The target was a zinc ribbon domain-containing protein from Pseudomonadota.

Target sequence: MMERCPVCRARFKQDPVCSRCGADLSSLLAIETEAAALERQAVVLLGVGQWIEARQAADRALALQHSPLALAVREFARRELLDRETGLIERLLQ

Starting nanobody, numbered sequentially along the chain: QVQLQESGGGLVQAGGSLRLSCAASGSISSDYFAGWYRQAPGKQREFVAISLMELTYYAGSVKGRFTISRDNAKNTVYLQMNSLEPEDTAVYYCNVFRRGRQYWGQGTQVTVSA

The predicted pose of the binder on its target:
Amino acid sequence: MMERCPVCRARFKQDPVCSRCGADLSSLLAIETEAAALERQAVVLLGVGQWIEARQAADRALALQHSPLALAVREFARRELLDRETGLIERLLQ
Amino acid sequence: QVQLQESGGGLVQAGGSLRLSCAASGSISSDYFAGWYRQAPGKQREFVAISLMELTYYAGSVKGRFTISRDNAKNTVYLQMNSLEPEDTAVYYCNVFRRGRQYWGQGTQVTVSA
């Protein structure tokens, strides 16, 4: 997440226009805001067991910016979907 | 099959601290998901904190005040809650995943008085 204005390095205050140098940061802020929302959505969906949807939200967040959390959500969802399939096969073979 | 029991809730004054515990009846991996959620009366259940692998993530309203942690030897997940506010009043639930299944506890009541 952006901590400082990329033009003048003043502390970033979540304004679309930097309060120190006047730079227009609106597109960059929109991308960071959307990526953060998708990351949060992925976490919520994972927690309620909607793993396909969580993976999709994580993928969309990753398309906008790097996120170790979104990577972890994606990997965990992939693993749990595989474990669900394995468990179903085991029950059918009994 | 995993059963979860939350404990540690109670009545506390604003500014106080509580530590919630979520004890699992089966082994939980250090790389599994563990989460804390809460539900206030008349509201939807909301996300509080998760531990996913070595990462943690917090709702903005609790970041800096709450800390999720795990003790894998005891199969227990914790939520340390500091600087409690009346708005933190809710039933707190933990959840974990194991082998493609999700498990929830019964909840523990936290009440923060002004």

All structures and binding effects described here were computed, and none was measured.

The first variant, p.Ile50Phe + p.Gly100Ala, was expected to hurt binding relative to the starting design, which served as the reference. In CDR2, Ile50 had rested against the target's Val43, while Gly100 in CDR3 had made a backbone hydrogen bond to the target's Glu80. Both replacements added bulk, which may have crowded a close fit, but the variant could not be docked reliably enough to tell.

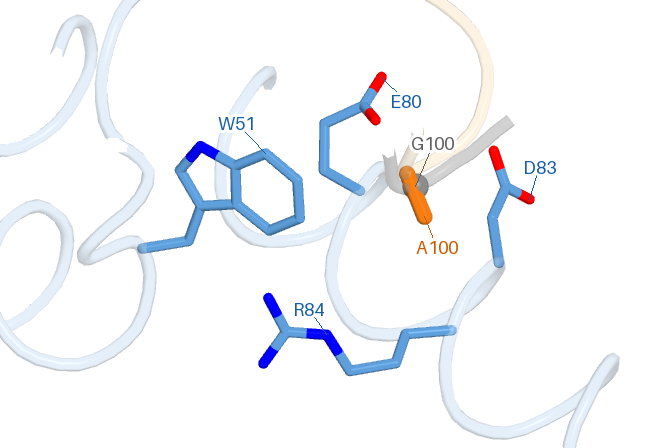
The p.Gly100Ala mutation near target Trp51, Glu80, Asp83 and Arg84, with the old side chain in gray, the new one in orange and target residues in blue. Only one of the repeated predictions is pictured each time, with dashes for its possible hydrogen bonds; a bond that most other predictions lack is treated as absent in the text.

With p.Leu55Pro + p.Gly100Asp, binding was expected to suffer badly. Leu55 in CDR2 had touched the target's Pro68, and Gly100 had bonded to its Glu80. No dependable model of the complex emerged. Proline restricts a loop's backbone, and aspartate would bring negative charge toward an acidic patch, so either mutation could have been responsible.

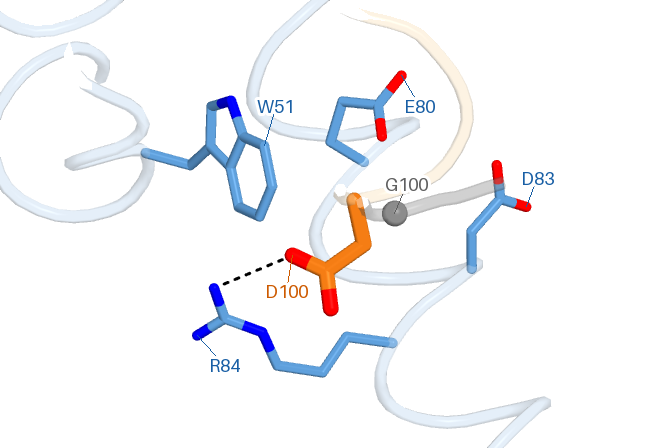
The p.Gly100Asp mutation beside target Trp51, Glu80, Asp83 and Arg84.

The pair p.Phe33Val + p.Leu52Tyr was also expected to hurt greatly. Phe33 in CDR1 had covered target residues Leu46, Gly47 and Phe76, and Leu52 in CDR2 had lain against Ala72, Val73 and Phe76. The variant's placement was uncertain. Valine may have been too short to cover this hydrophobic surface, or tyrosine too large for the space beside it.

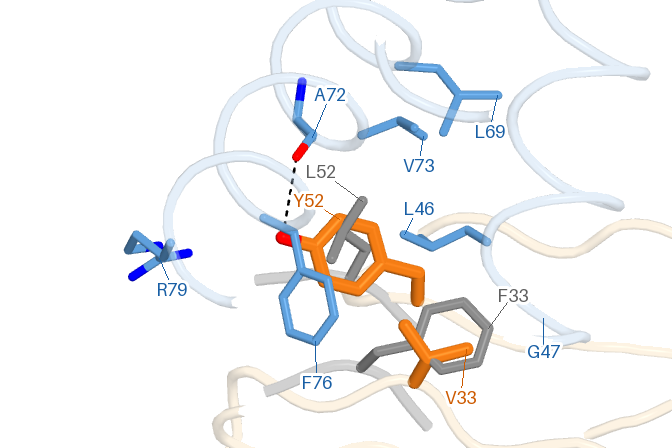
The p.Phe33Val and p.Leu52Tyr mutations among target residues including Leu46, Ala72, Val73 and Phe76.

Next came p.Phe33Tyr + p.Leu55Glu, which was expected to help. Tyr33 kept an aromatic ring on the target's Leu46 and Phe76 but no longer met Gly47, and Glu55 reached the target's Leu69 as well as Pro68. The binder's Tyr32 gained packing on target Phe76 and a hydrogen bond to Arg79.

In exchange, the binder lost hydrogen bonds from Asp31 to target Arg79 and from Asn95 to target Gly47, and its Phe97 left Leu46. The benefit may have come from this resettling, with neither mutation separable from the other. Both were carried into the new reference.

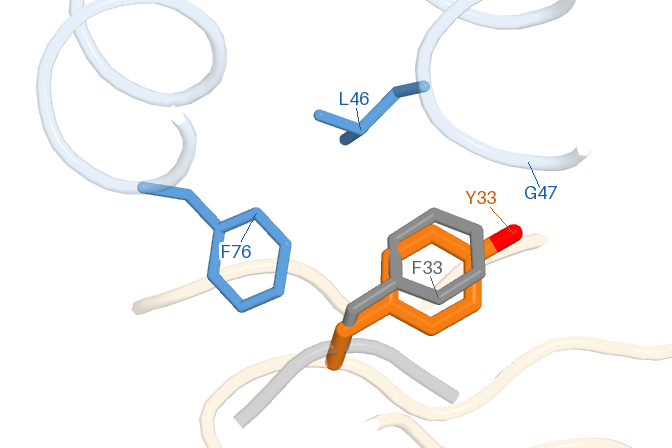
The p.Phe33Tyr mutation next to target Leu46, Gly47 and Phe76.

The aromatic swaps p.Tyr32Trp + p.Tyr57Phe were expected to hurt. Trp32 still leaned on the target's Phe76 and Arg79, but lacked tyrosine's hydrogen bond to Arg79. In CDR2, Phe57 retained the contacts with target Arg40, Val43 and Leu69, while the binder's Leu52 lost touch with Leu46. The missing bond and thinner packing were plausible causes.

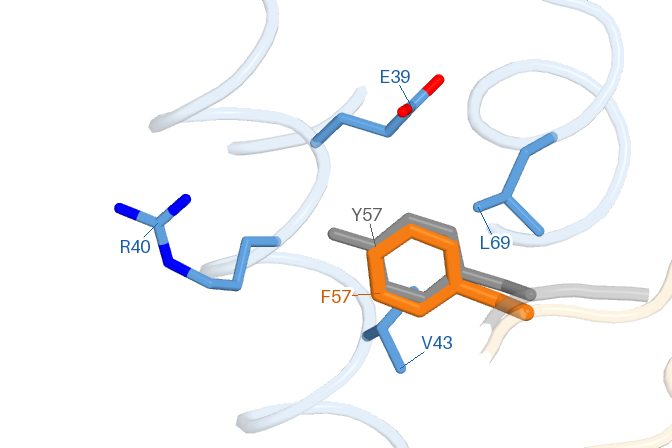
The p.Tyr57Phe mutation with target Glu39, Arg40, Val43 and Leu69.

Binding was expected to benefit from p.Tyr32Arg + p.Gln102Leu. Arg32 stayed on the target's Phe76 and replaced the hydrogen bond to Arg79 with salt bridges to Glu80 and Asp83, which may have outweighed the like charge of Arg79 nearby. In CDR3, Leu102 gave up glutamine's hydrogen bond to the target's Gly47 backbone and lay against Gly47 and Val48, a natural fit for a nonpolar side chain.

The nanobody also shifted. Its framework Tyr37 bonded to the backbone of target Val43, and its Phe47 reached target Leu69. Binder Tyr57 traded Val43 for Pro68, while Glu55 left Pro68 and Leu69. This variant became the reference.

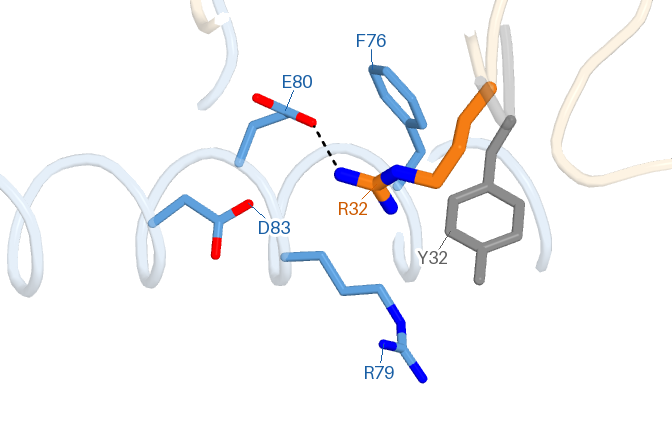
The p.Tyr32Arg mutation facing target Phe76, Arg79, Glu80 and Asp83.

The variant p.Arg32Tyr + p.Leu102Ile was expected to hurt. Tyr32 touched the target's Phe76 without the salt bridges, and Ile102 kept target Val48 but lost Gly47. The recently gained contacts of binder Tyr37, Phe47 and Tyr57 disappeared, although Tyr33 and Glu55 recovered earlier ones. Losing the charge pairing was a likely cost, but isoleucine's different branching could also have mattered.

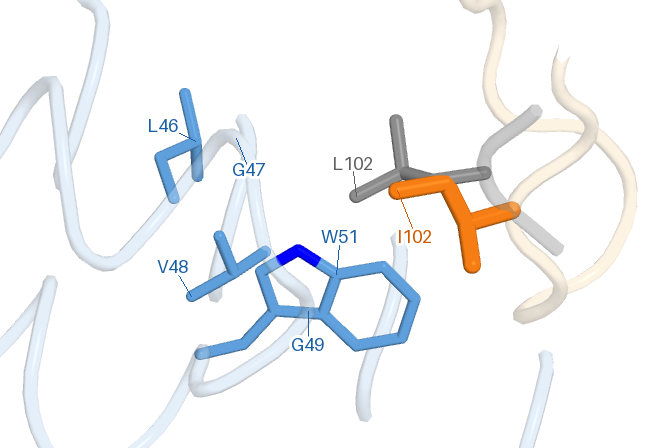
The p.Leu102Ile mutation alongside target Leu46, Gly47, Val48, Gly49 and Trp51.

For p.Ile50Asn + p.Leu102Met, the expectation was that binding would be severely hurt. Ile50 had contacted the target's Val43, and Leu102 its Gly47 and Val48; the variant found no convincing position on the target. Polar asparagine would be a poor partner for valine, and methionine is more flexible than leucine, but their effects could not be separated.

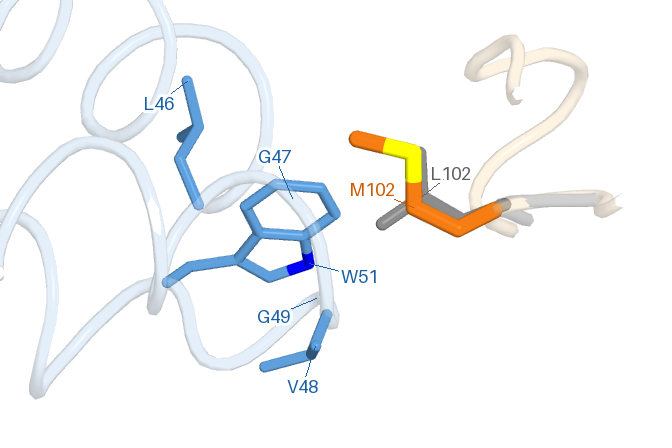
The p.Leu102Met mutation near target Leu46, Gly47, Val48, Gly49 and Trp51.

Restoring the original CDR1 residues with p.Arg32Tyr + p.Tyr33Phe was expected to hurt a great deal. Tyr32 only grazed the target's Phe76 and made no salt bridges. Phe33 added target Gly47 to its contacts with Leu46 and Phe76, but the binder's Phe47, Met53 and Tyr57 came away from target Leu69, Phe76 and Ala72, respectively. The loss of charge pairing and the looser packing may both have contributed.

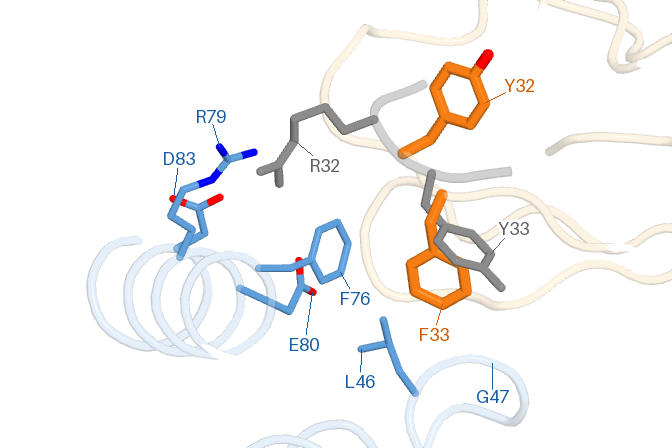
The p.Arg32Tyr and p.Tyr33Phe mutations with target Leu46, Gly47, Phe76, Arg79, Glu80 and Asp83.

In CDR2, p.Leu52Ile + p.Met53Gly was expected to make little difference. Of leucine's target partners, Leu46, Ala72, Val73 and Phe76, Ile52 retained only Ala72. Gly53 had no lasting contact where methionine had met target Ala72, Glu75 and Phe76. The binder's Trp104 may have compensated by packing against target Gly47 and bonding to its backbone. The reference stayed unchanged.

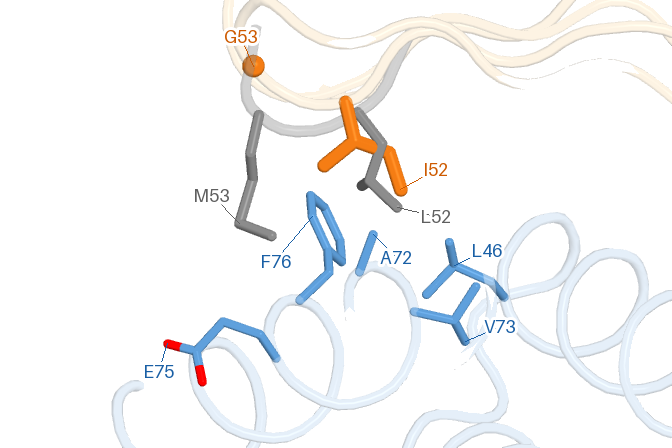
The p.Leu52Ile and p.Met53Gly mutations beside target Leu46, Ala72, Val73, Glu75 and Phe76.

The smaller side chains of p.Leu52Val + p.Phe97Gly were expected neither to help nor to hurt appreciably. Val52 preserved leucine's contacts, whereas Gly97 in CDR3 lost the ring's packing on target Trp51, Phe76 and Glu80. The binder's Glu55 gained target Pro68, Leu69 and Ala72, while its Tyr37, Phe47 and Tyr57 shed contacts. These changes did not readily explain why removing the ring was tolerated, and neither mutation was kept.

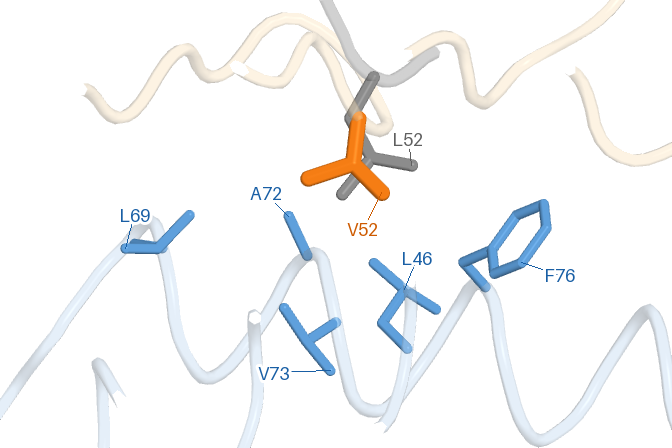
The p.Leu52Val mutation among target Leu46, Leu69, Ala72, Val73 and Phe76.

Combining p.Tyr57Glu + p.Phe97Leu was expected to hurt heavily. Tyr57 had spread across the target's Pro68, Leu69 and Ala72, and Phe97 across Trp51, Phe76 and Glu80. The complex could not be modelled with confidence. Since a variant with no ring at position 97 had been tolerated, suspicion fell more on putting a charge against the nonpolar patch at 57, though leucine's shape could have contributed.

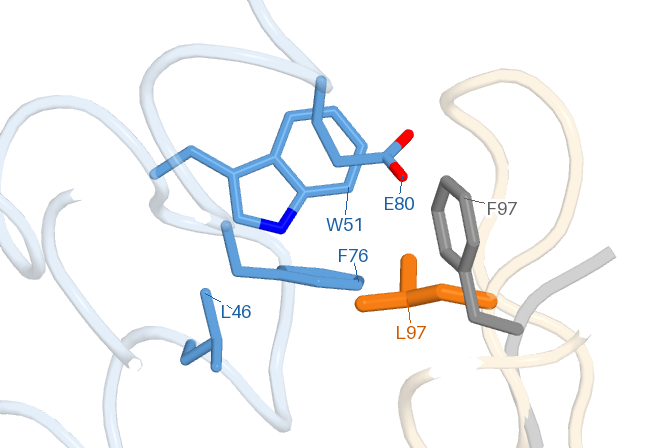
The p.Phe97Leu mutation near target Leu46, Trp51, Phe76 and Glu80.

The mutations p.Leu52Ile + p.Phe97Tyr were expected to help. This time Ile52 held all of leucine's contacts. Tyr97 stayed on the target's Trp51 and Phe76, left Glu80, and both packed against Leu46 and Gly49 and hydrogen-bonded to their backbones. A hydroxyl able to reach the backbone at the end of a target helix was a plausible source of the gain, although it was never tested alone.

The binder's Met53 also reached target Arg79, and its Glu55 reached Pro68 and Ala72. Binder Tyr37 lost its bond to target Val43, Phe47 left Leu69, and Tyr57 left Pro68. Both mutations joined the reference.

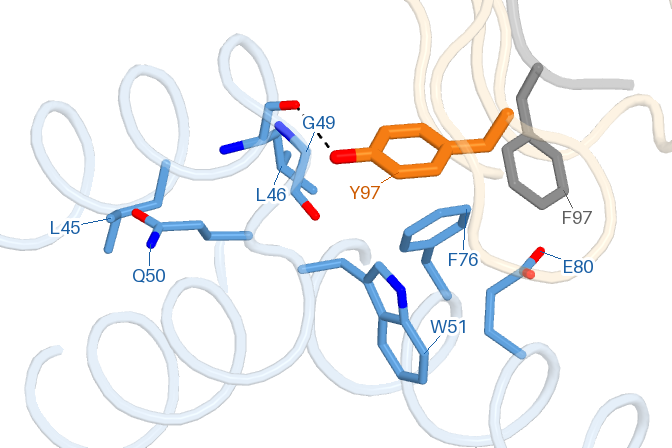
The p.Phe97Tyr mutation surrounded by target residues including Leu46, Gly49, Trp51 and Phe76.

The charge changes p.Arg32Asp + p.Gly100Arg were expected to hurt sharply. Arg32 had paired with the target's Glu80 and Asp83, and the Gly100 backbone had bonded to target Trp51 and Glu80. No trustworthy binding geometry was found. Aspartate would probably be repelled by the acidic pair, while position 100 may have had no room for a side chain of any charge.

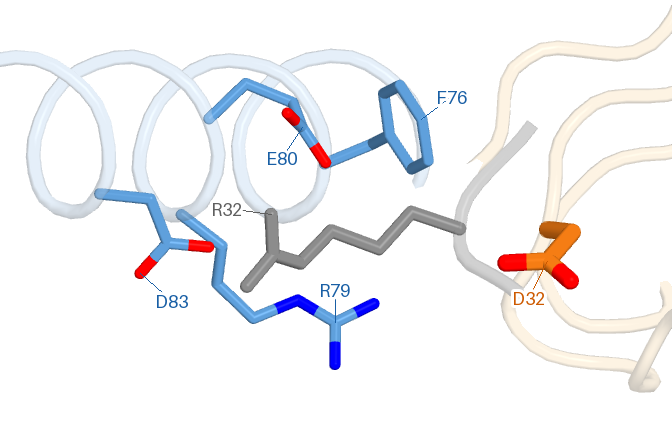
The p.Arg32Asp mutation opposite target Phe76, Arg79, Glu80 and Asp83.

The variant p.Arg32Tyr + p.Tyr97His was expected to do binding considerable harm. Tyr32 bonded to the target's Arg79 but could not replace the salt bridges. His97 kept target Trp51 and Phe76, yet lost all contact with Leu46 and Gly49, perhaps because it was too short. The binder's Gly100 also lost its bond to target Trp51, and Leu102 slipped off Gly47 and Gly49.

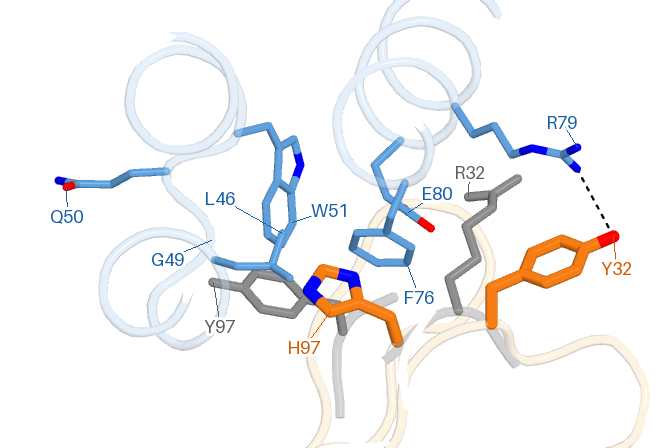
The p.Arg32Tyr and p.Tyr97His mutations with target residues including Leu46, Gly49, Trp51, Arg79 and Glu80.

With p.Ser30Asp + p.Met53Trp, binding was expected to be hurt. Ser30 in CDR1 had only brushed the target's Glu80, and Asp30 made no stable contact. Trp53 scarcely reached target Arg79, whereas methionine had lain along Ala72, Glu75, Phe76 and Arg79. The binder's Arg32 and Ile52 lost packing too, despite gains by its framework Tyr37 and Phe47. The bulky ring may have pushed the loops off this helix.

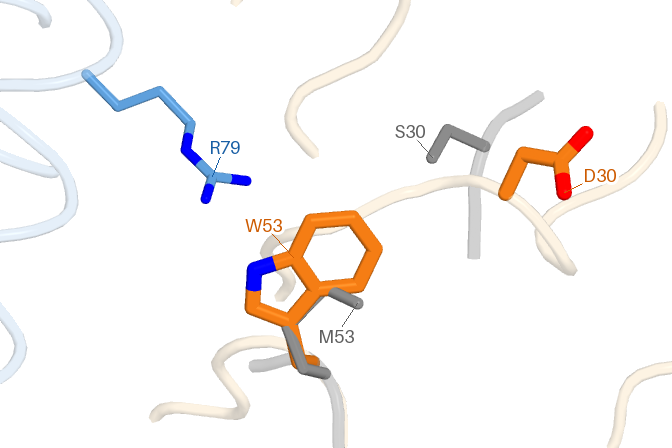
The p.Ser30Asp and p.Met53Trp mutations with target Arg79, the old binder laid onto the new pose.

The pair p.Tyr33Arg + p.Tyr57Arg was expected to hurt substantially. Tyr33 had covered the target's Leu46 and Phe76, and Tyr57 its Val43 and Leu69. The variant's binding mode remained unresolved, but replacing rings with charged side chains probably suited these hydrophobic surfaces poorly.

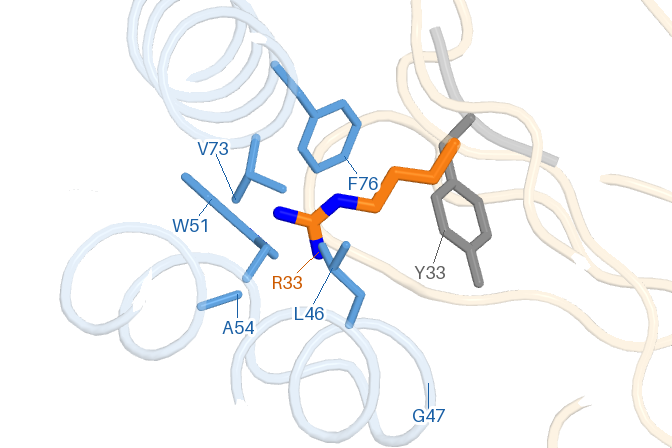
The p.Tyr33Arg mutation near target residues including Leu46, Val73 and Phe76, with the variant laid onto the earlier design's pose.

The best design overall carried p.Tyr32Arg + p.Phe33Tyr + p.Leu52Ile + p.Leu55Glu + p.Phe97Tyr + p.Gln102Leu. It was predicted to bind far better than the starting nanobody, with moderate confidence in the modelled interface.

Final sequence: QVQLQESGGGLVQAGGSLRLSCAASGSISSDRYAGWYRQAPGKQREFVAISIMEETYYAGSVKGRFTISRDNAKNTVYLQMNSLEPEDTAVYYCNVYRRGRLYWGQGTQVTVSA

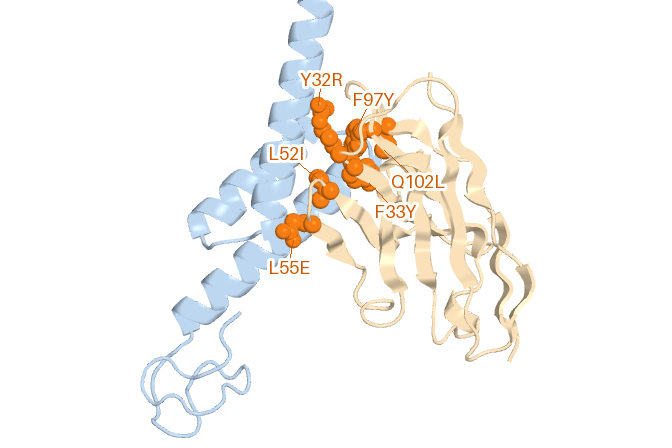
The whole final complex, with the target in pale blue, the binder in pale orange and side chains that differ from the start as orange spheres.

The predictions favored hydrophobic coverage of the target's helices around Leu46 and Phe76, using an aromatic ring at binder position 33 and a branched aliphatic side chain at 52. Binder Ile50 and Tyr57 covered target Val43, with Tyr57 also reaching Leu69, and Leu102 covered target Gly47 to Gly49. Met53 and Glu55 added packing along the stretch from target Pro68 to Arg79.

Around that surface, the predictions favored specific polar partners: binder Arg32 for target Glu80 and Asp83, Tyr97 for the backbone of Leu46 and Gly49, and Gly100 for backbone bonds to Trp51 and Glu80. They disfavored variants that gave up Arg32, added a side chain at 100, replaced Ile50, put large rings at 52 or 53, or placed charges at 33 or 57. Because mutations always came in pairs, each single-position preference remained an inference.